# Nanobody design against an acylphosphatase

The target is an acylphosphatase from leotiomyceta: MALTRVRFRVHGTVQGVSFRAFTQKRATEYGVTGWVQNSPDGRVSPPSSMDNIDQASDTEQVEGEIQGEPDLVQKLLKDVDKGPRHAHVVKLEKSDIETQEDEQSFEIRR

The starting nanobody, numbered sequentially along its chain: QVQLVETGGGLVQPGGSLRLSCTASGFNSGVGLSTWYRQAPGKQRELVAVINPLVDYINYTDSVRGRFTISRDNTKNMVYLQMNSLKPEDTAVYYCNVGRTSSWGQGTQVTVSS

Backbone model:
Amino acid sequence: MALTRVRFRVHGTVQGVSFRAFTQKRATEYGVTGWVQNSPDGRVSPPSSMDNIDQASDTEQVEGEIQGEPDLVQKLLKDVDKGPRHAHVVKLEKSDIETQEDEQSFEIRR
Amino acid sequence: QVQLVETGGGLVQPGGSLRLSCTASGFNSGVGLSTWYRQAPGKQRELVAVINPLVDYINYTDSVRGRFTISRDNTKNMVYLQMNSLKPEDTAVYYCNVGRTSSWGQGTQVTVSS
Repeated sequence: MALTRVRFRVHGTVQGVSFRAFTQKRATEYGVTGWVQNSPDGRVSPPSSMDNIDQASDTEQVEGEIQGEPDLVQKLLKDVDKGPRHAHVVKLEKSDIETQEDEQSFEIRR
Repeated sequence: QVQLVETGGGLVQPGGSLRLSCTASGFNSGVGLSTWYRQAPGKQRELVAVINPLVDYINYTDSVRGRFTISRDNTKNMVYLQMNSLKPEDTAVYYCNVGRTSSWGQGTQVTVSS
């Protein structure tokens, strides 16, 4: 039974809804390590804010990496796919990546 | 800062039983994850069993499933591994860990005579 590491990215209405805090809390409870951040590329400065108000706010992104026992990593990925109560997740991308040695915590990054 | 002490190892015959204990001190009480690992000579340390009472999670590596039972007494900061139906391939130094700490104890030797 080996650890697994997953890089993930969620799309939707996922910023400003405590998504990172939600993820960190669940990861800490499961003993899953890694990090989560708001993706800078998912934020667009409104070029003409008038034009942008009619669009669904599903361009926001949250990304991170999670590592732990496969069952617990999958459990956290299910939580992330659902999101906290005020989030609207439209897409979850994920890929397996190489594990890191001696990672001890789950961090919120800026 | 986390201190781990493993006890309960010894020499047993195949088919025998042992119960390992792990005392943990100096760790954050909010961490629920506890693990047992083992390392045979010339091999990498491998995960044996994991328990996380905060999320009702227990799992085992396939070679010990049905023979070993991990448990944890949160009030005493104790982690246990009950090992039944022991086989020579279970011979190793056994280590516990809590919360993914990089600190390790000295381990406890389990030897199953062939």

Every structure and binding outcome here is computed rather than measured.

Trial 1. The swaps are Val50→Asn/Tyr57→Val, both in the binder's CDR2. Val50 rests against target Glu69, while Tyr57 hydrogen-bonds to target Asp71 and lies against Leu72. The predicted outcome is a greatly destabilized complex. No reliable pose emerges, perhaps because valine lacks the ring's reach and asparagine puts a polar group where a nonpolar one fitted.

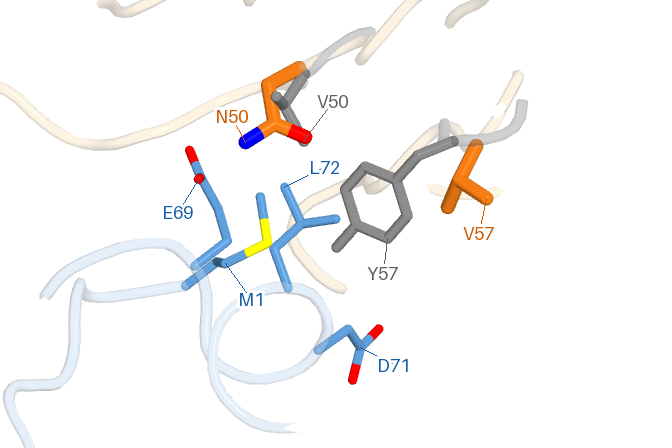
Val50→Asn/Tyr57→Val laid onto the earlier pose near target Glu69, Asp71 and Leu72, with old side chains gray, new ones orange and target residues blue. In every panel, a dashed line is a polar contact in that particular model; a bond that most other predictions lack is treated as absent in the text.

Trial 2. In Leu33→Val/Asn52→Gln, the CDR1 leucine touches target Gly31, and the CDR2 asparagine hydrogen-bonds to the backbone of target Glu29 and Tyr30. If the binder takes on both, its engagement will likely be impaired. Its placement becomes uncertain; one side chain shortens and the other lengthens, and either could spoil the fit.

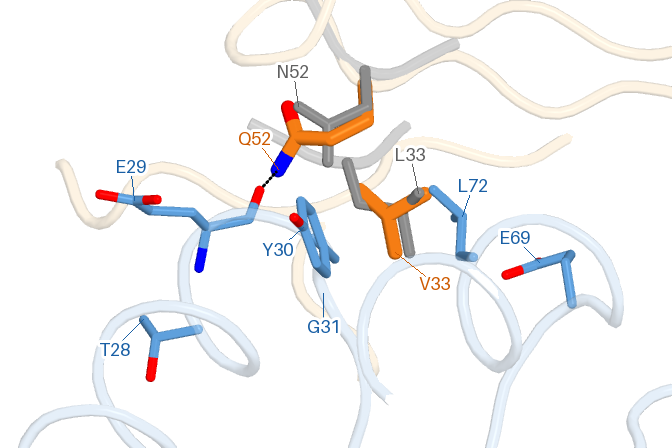
Leu33→Val/Asn52→Gln near target Glu29, Tyr30 and Gly31.

Trial 3. Leu33→Ile/Arg100→Pro changes the same leucine and a CDR3 arginine, which forms a salt bridge with target Glu69, hydrogen-bonds to the Gly31 backbone and touches Thr33. Incorporating the pair is expected to reduce affinity sharply. No dependable pose results. Proline cannot make arginine's polar contacts and may also distort the loop.

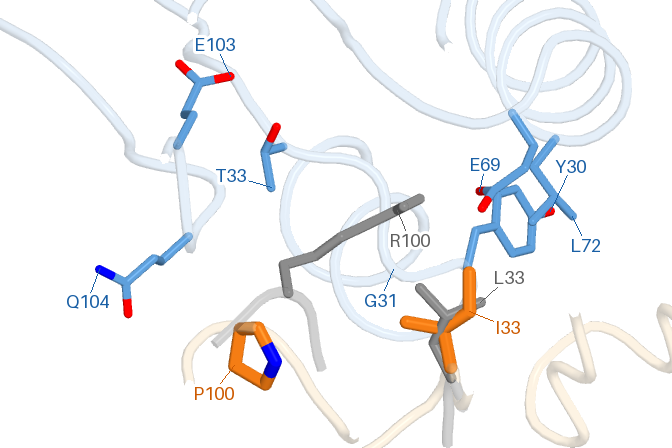
Leu33→Ile/Arg100→Pro laid onto the earlier pose near target Gly31, Thr33 and Glu69.

Trial 4. Ser29→Pro/Asn52→Val replaces a CDR1 serine with no steady target contact and the asparagine that bonds to the backbone of target Glu29 and Tyr30. Once these swaps are made, the modelled interaction is greatly strengthened, and both are carried forward. Val52 meets target Leu72, and binder Gly32 and Leu33 gain backbone hydrogen bonds to the backbone of Glu29. Valine plausibly suits its greasy neighbour, while Pro29, still without steady contact, may shape the loop.

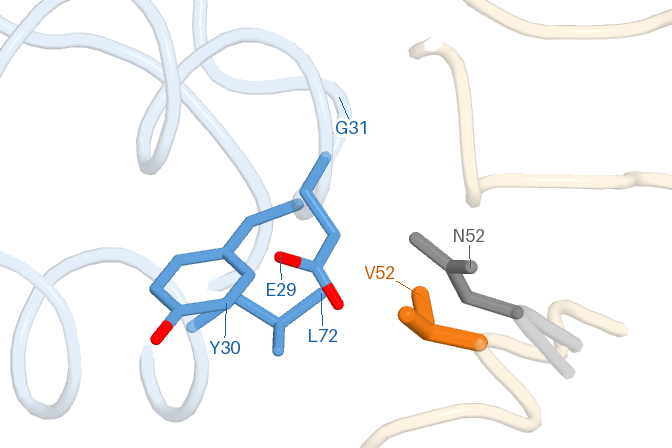
Asn52→Val near target Glu29, Tyr30 and Leu72.

Trial 5. Arg100→Ile/Ser102→Asn alters CDR3, where Arg100 now contacts target Gly31, Thr33 and Gln104, and Ser102 hydrogen-bonds to Gln104. The pair is worth a look because it barely moves predicted binding, so the best design so far stays. The pose shifts: Ile100 nestles against target Leu3, Thr33 and Gln67 and bonds to the Glu103 backbone, while Asn102 touches Glu101 and Asp102. These gains may just offset the loss of CDR1's bonds to target Glu29.

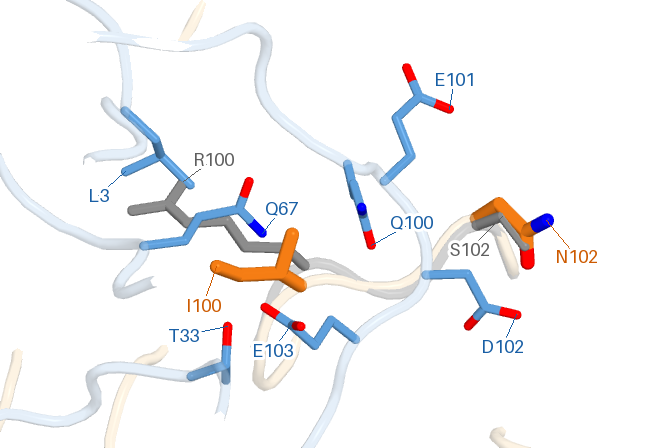
Arg100→Ile/Ser102→Asn near target Leu3, Thr33, Gln67 and Glu101, with the old binder laid onto the new pose.

Trial 6. Gly32→Tyr/Leu33→Gln changes both CDR1 residues that bond to the backbone of target Glu29; the leucine also touches Gly31. The computed outcome is a far less stable complex, with no trustworthy pose. A bulky ring may not fit this close approach, and glutamine makes a nonpolar contact polar.

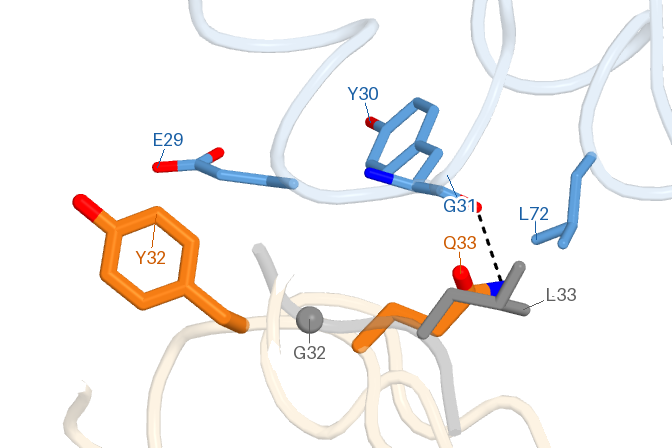
Gly32→Tyr/Leu33→Gln near target Glu29, Tyr30 and Gly31.

Trial 7. Gly32→Pro/Val52→Asn replaces that glycine and the valine beside target Leu72. With these swaps, engagement will likely be impaired. Asn52 recovers its hydrogen bonds to the backbone of target Glu29 and Tyr30, but Pro32 only grazes Glu29, and Leu33 loses its bond there too. Proline has no backbone NH and restricts the chain, which could disrupt the pairing.

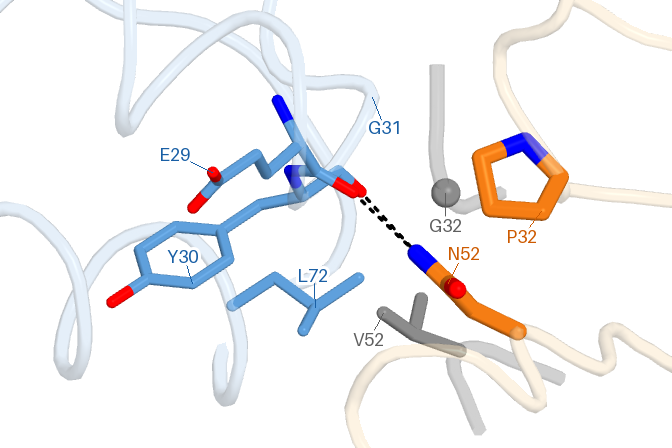
Gly32→Pro/Val52→Asn near target Glu29, Tyr30 and Leu72.

Trial 8. Arg100→Ser/Ser102→His replaces the arginine lying along target Gly31, Thr33 and Gln104 and the serine bonded to Gln104. Incorporating them is predicted to cut affinity steeply. The binder finds no settled position. Since isoleucine was tolerated at 100, lost bulk seems a likelier cause than lost charge, though histidine may contribute.

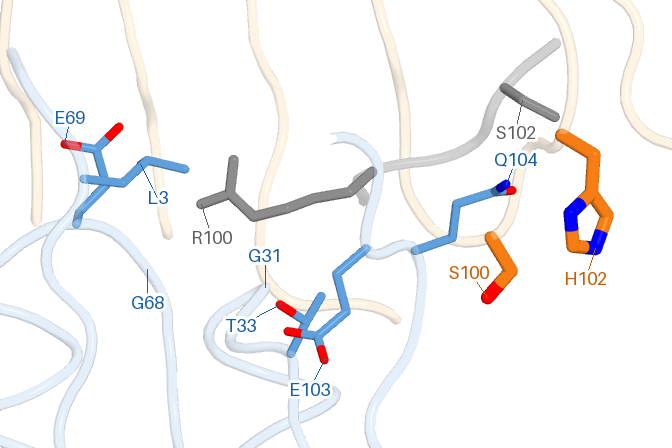
Arg100→Ser/Ser102→His laid onto the earlier pose near target Gly31, Thr33 and Gln104.

Trial 9. In Gly30→Phe/Asn59→Gly, the CDR1 glycine merely brushes target Thr28 and Glu29, and the CDR2 asparagine brushes Met1. Once both are swapped, the predicted interaction is badly undermined, leaving no credible pose. Such light contacts do not explain this; removing one glycine and adding another may change the backbone's shape.

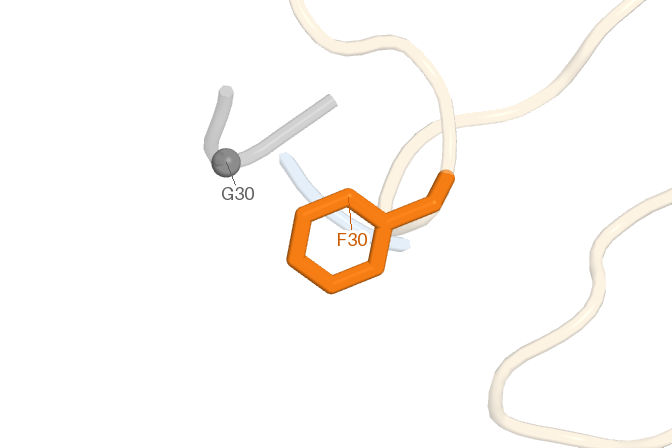
Gly30→Phe laid onto the earlier pose, with no target residue close enough to draw.

Trial 10. Leu33→Ala/Val55→Tyr changes the leucine at target Glu29 and Gly31 and a CDR2 valine that sits against target Tyr30 and Lys75. This pair severely impairs computed binding, and the pose is unresolved. Alanine probably leaves a gap, while tyrosine may crowd the target's helices.

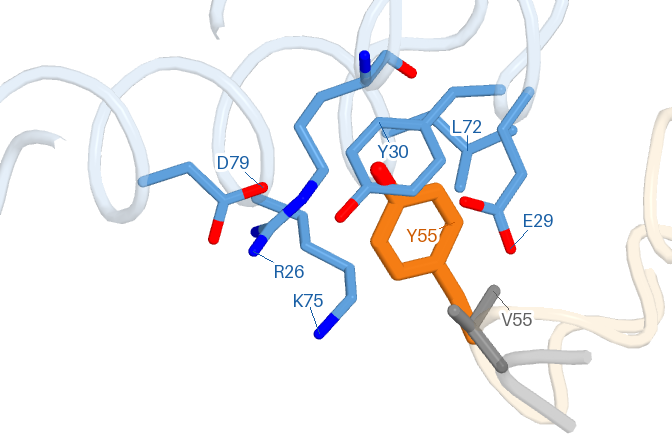
Val55→Tyr laid onto the earlier pose near target Tyr30, Leu72 and Lys75.

Trial 11. Val31→Ser/Leu33→Ile involves a CDR1 valine that skims target Thr28 and Glu29, and again the leucine at Glu29 and Gly31. The predicted outcome is a destabilized complex. Ser31 makes no steady contact, and although Ile33 still touches target Gly31, CDR1's backbone bonds to Glu29 disappear. CDR3 also loses a contact with target Thr33 and a hydrogen bond to Gln104, suggesting that small CDR1 changes can unseat the neighbouring loop.

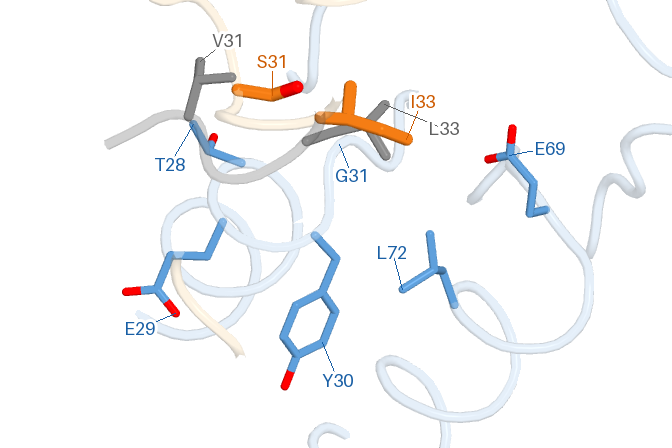
Val31→Ser/Leu33→Ile near target Thr28, Glu29 and Gly31.

Trial 12. Gly32→Ala/Tyr57→Ser replaces the glycine paired with target Glu29 and the tyrosine covering Asp71 and Leu72. If the binder takes these on, its engagement will likely be much weaker. No convincing pose remains. Serine keeps a hydroxyl but probably cannot cover the same surface, and even alanine may strain CDR1.

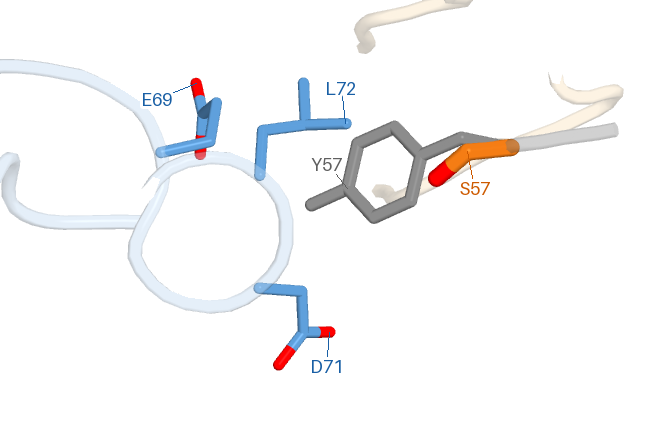
Tyr57→Ser laid onto the earlier pose near target Glu69, Asp71 and Leu72.

Trial 13. Gly32→Leu/Val52→Asn revisits the residues touching target Glu29 and Leu72. Incorporating the pair is expected to lower affinity greatly. Asn52 again bonds to the backbone of target Glu29 and Tyr30, but Leu32 has no steady contact and Leu33 loses its backbone bond. Only position 32 differs from trial 7, so leucine appears even less suitable there than proline.

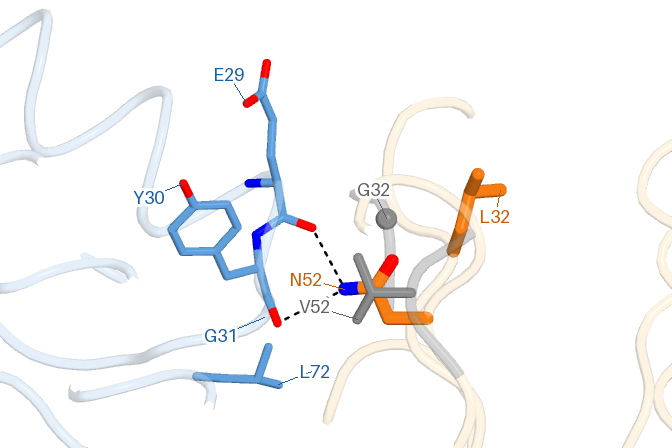
Gly32→Leu/Val52→Asn near target Glu29, Tyr30 and Leu72.

Trial 14. Tyr57→Phe/Asn59→Ser trims the tyrosine against target Asp71 and Leu72 and the asparagine grazing Met1. Once these swaps are made, the modelled interaction is severely undermined, with no firm pose. The tyrosine hydroxyl, which bonded to Asp71 in the starting design, may matter, but Asn59 also changed in trial 9 and could share the blame.

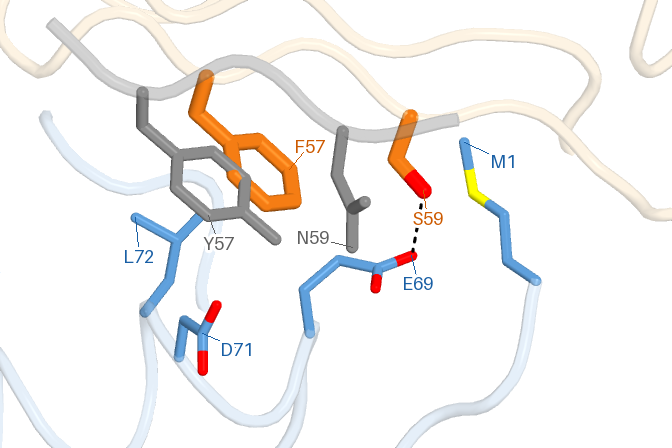
Tyr57→Phe/Asn59→Ser near target Met1, Asp71 and Leu72.

Trial 15. Val50→Tyr/Val52→His puts rings in place of the CDR2 valines touching target Glu69 and Leu72. The pair is instructive because it greatly impairs predicted binding. The binder cannot be placed with confidence, plausibly because both rings are too large for these spaces.

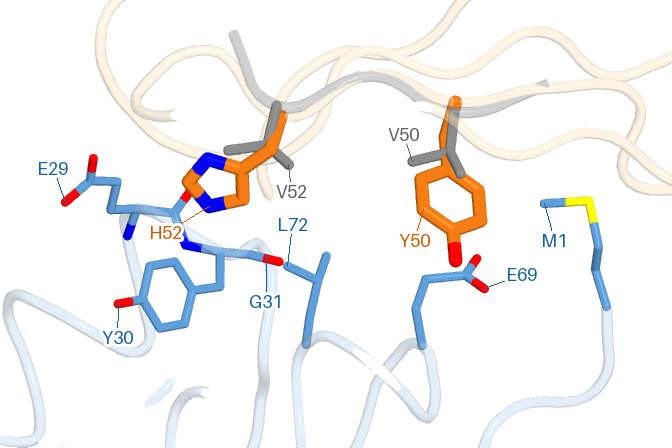
Val50→Tyr/Val52→His laid onto the earlier pose near target Tyr30, Glu69 and Leu72.

Trial 16. Ser34→Met/Arg100→Phe replaces a CDR1 serine lacking steady target contact and the arginine at target Gly31, Thr33 and Gln104. The computed outcome is a much more stable complex, and both swaps are carried forward. The pose shifts, setting Phe100 among target Leu3, Gln67, Gly68 and Thr99, with a backbone hydrogen bond to Asp102. Binder Leu33 and framework Leu47 also reach Leu3, while CDR1's bonds to Glu29 are lost. A nonpolar cluster seems to outweigh those bonds, although Met34, with no steady contact itself, may help indirectly.

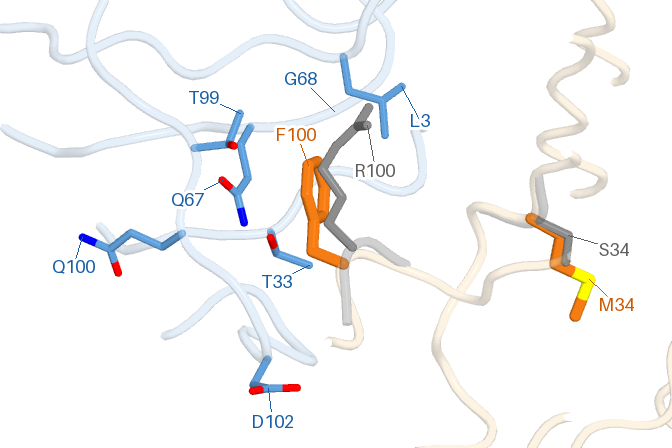
Ser34→Met/Arg100→Phe near target Leu3, Gln67, Gly68 and Thr99, with the old binder laid onto the new pose.

Trial 17. In Leu33→Asp/Ser102→Asp, the leucine now leans on target Leu3, and the serine touches target Glu101 and hydrogen-bonds to Asp102. If the binder takes on both, its engagement will likely be heavily impaired. No reliable pose survives. One new negative charge would face a greasy side chain, and the other an acidic loop that probably repels it.

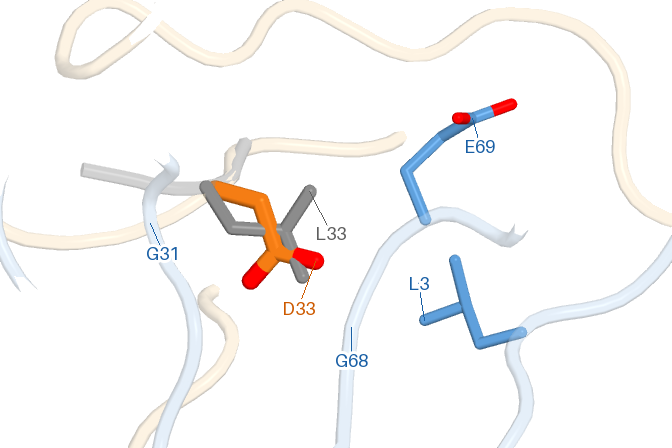
Leu33→Asp laid onto the earlier pose near target Leu3, Gly68 and Glu69.

Trial 18. Thr35→Val/Phe100→Leu changes a CDR1 threonine without steady target contact and the ring lodged among target Leu3, Gln67, Gly68 and Thr99. Incorporating these swaps is predicted to reduce affinity. Val35 makes no steady contact either. Leu100 keeps the backbone bond to target Asp102 but trades the ring's partners for Glu101, suggesting that it fills the site less well.

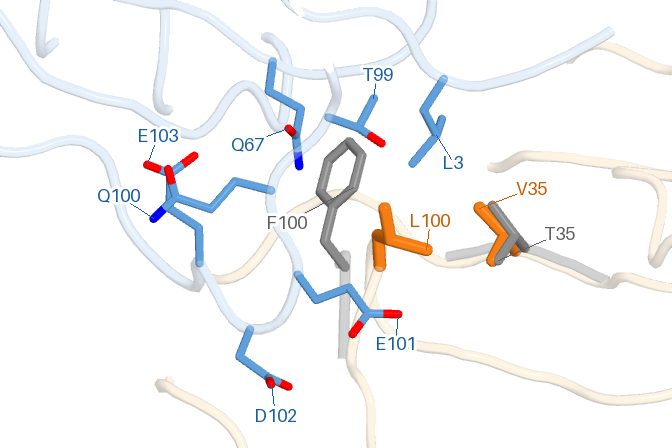
Thr35→Val/Phe100→Leu near target Leu3, Gln67, Thr99 and Glu101.

The best design overall comes from trial 16. It carries Ser29→Pro/Ser34→Met/Asn52→Val/Arg100→Phe and is predicted to bind far better than the start, with a confidently modelled interface.

Its sequence is: QVQLVETGGGLVQPGGSLRLSCTASGFNPGVGLMTWYRQAPGKQRELVAVIVPLVDYINYTDSVRGRFTISRDNTKNMVYLQMNSLKPEDTAVYYCNVGFTSSWGQGTQVTVSS

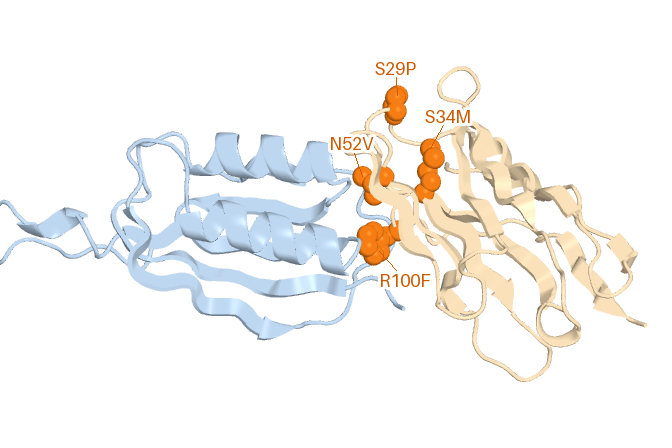
The final complex, with the target pale blue, the binder pale orange and side chains that differ from the start as orange spheres.

Because the swaps came in pairs, preferences at single positions remain inferences. The predictions favor nonpolar coverage of two target patches. Around target Leu3, they favor phenylalanine at binder position 100, supported by Leu33 and Leu47. Around target Tyr30 and Leu72, they favor compact valines at 52 and 55, with Val50 nearby against Met1 and Glu69. Polar contacts complete the interface: binder Tyr57 hydrogen-bonds to target Glu69 and Asp71 while covering Leu72, and the small, neutral Ser102 bonds to target Asp102.

The predictions also favor retaining binder Pro29, Met34 and the CDR1 glycines, possibly for loop shape, along with Asn59 beside target Met1. They disfavor replacing Leu33 or Tyr57, putting rings in place of the CDR2 valines, using serine or proline at 100, and bringing negative charge toward target Leu3 or the acidic loop at Glu101 and Asp102.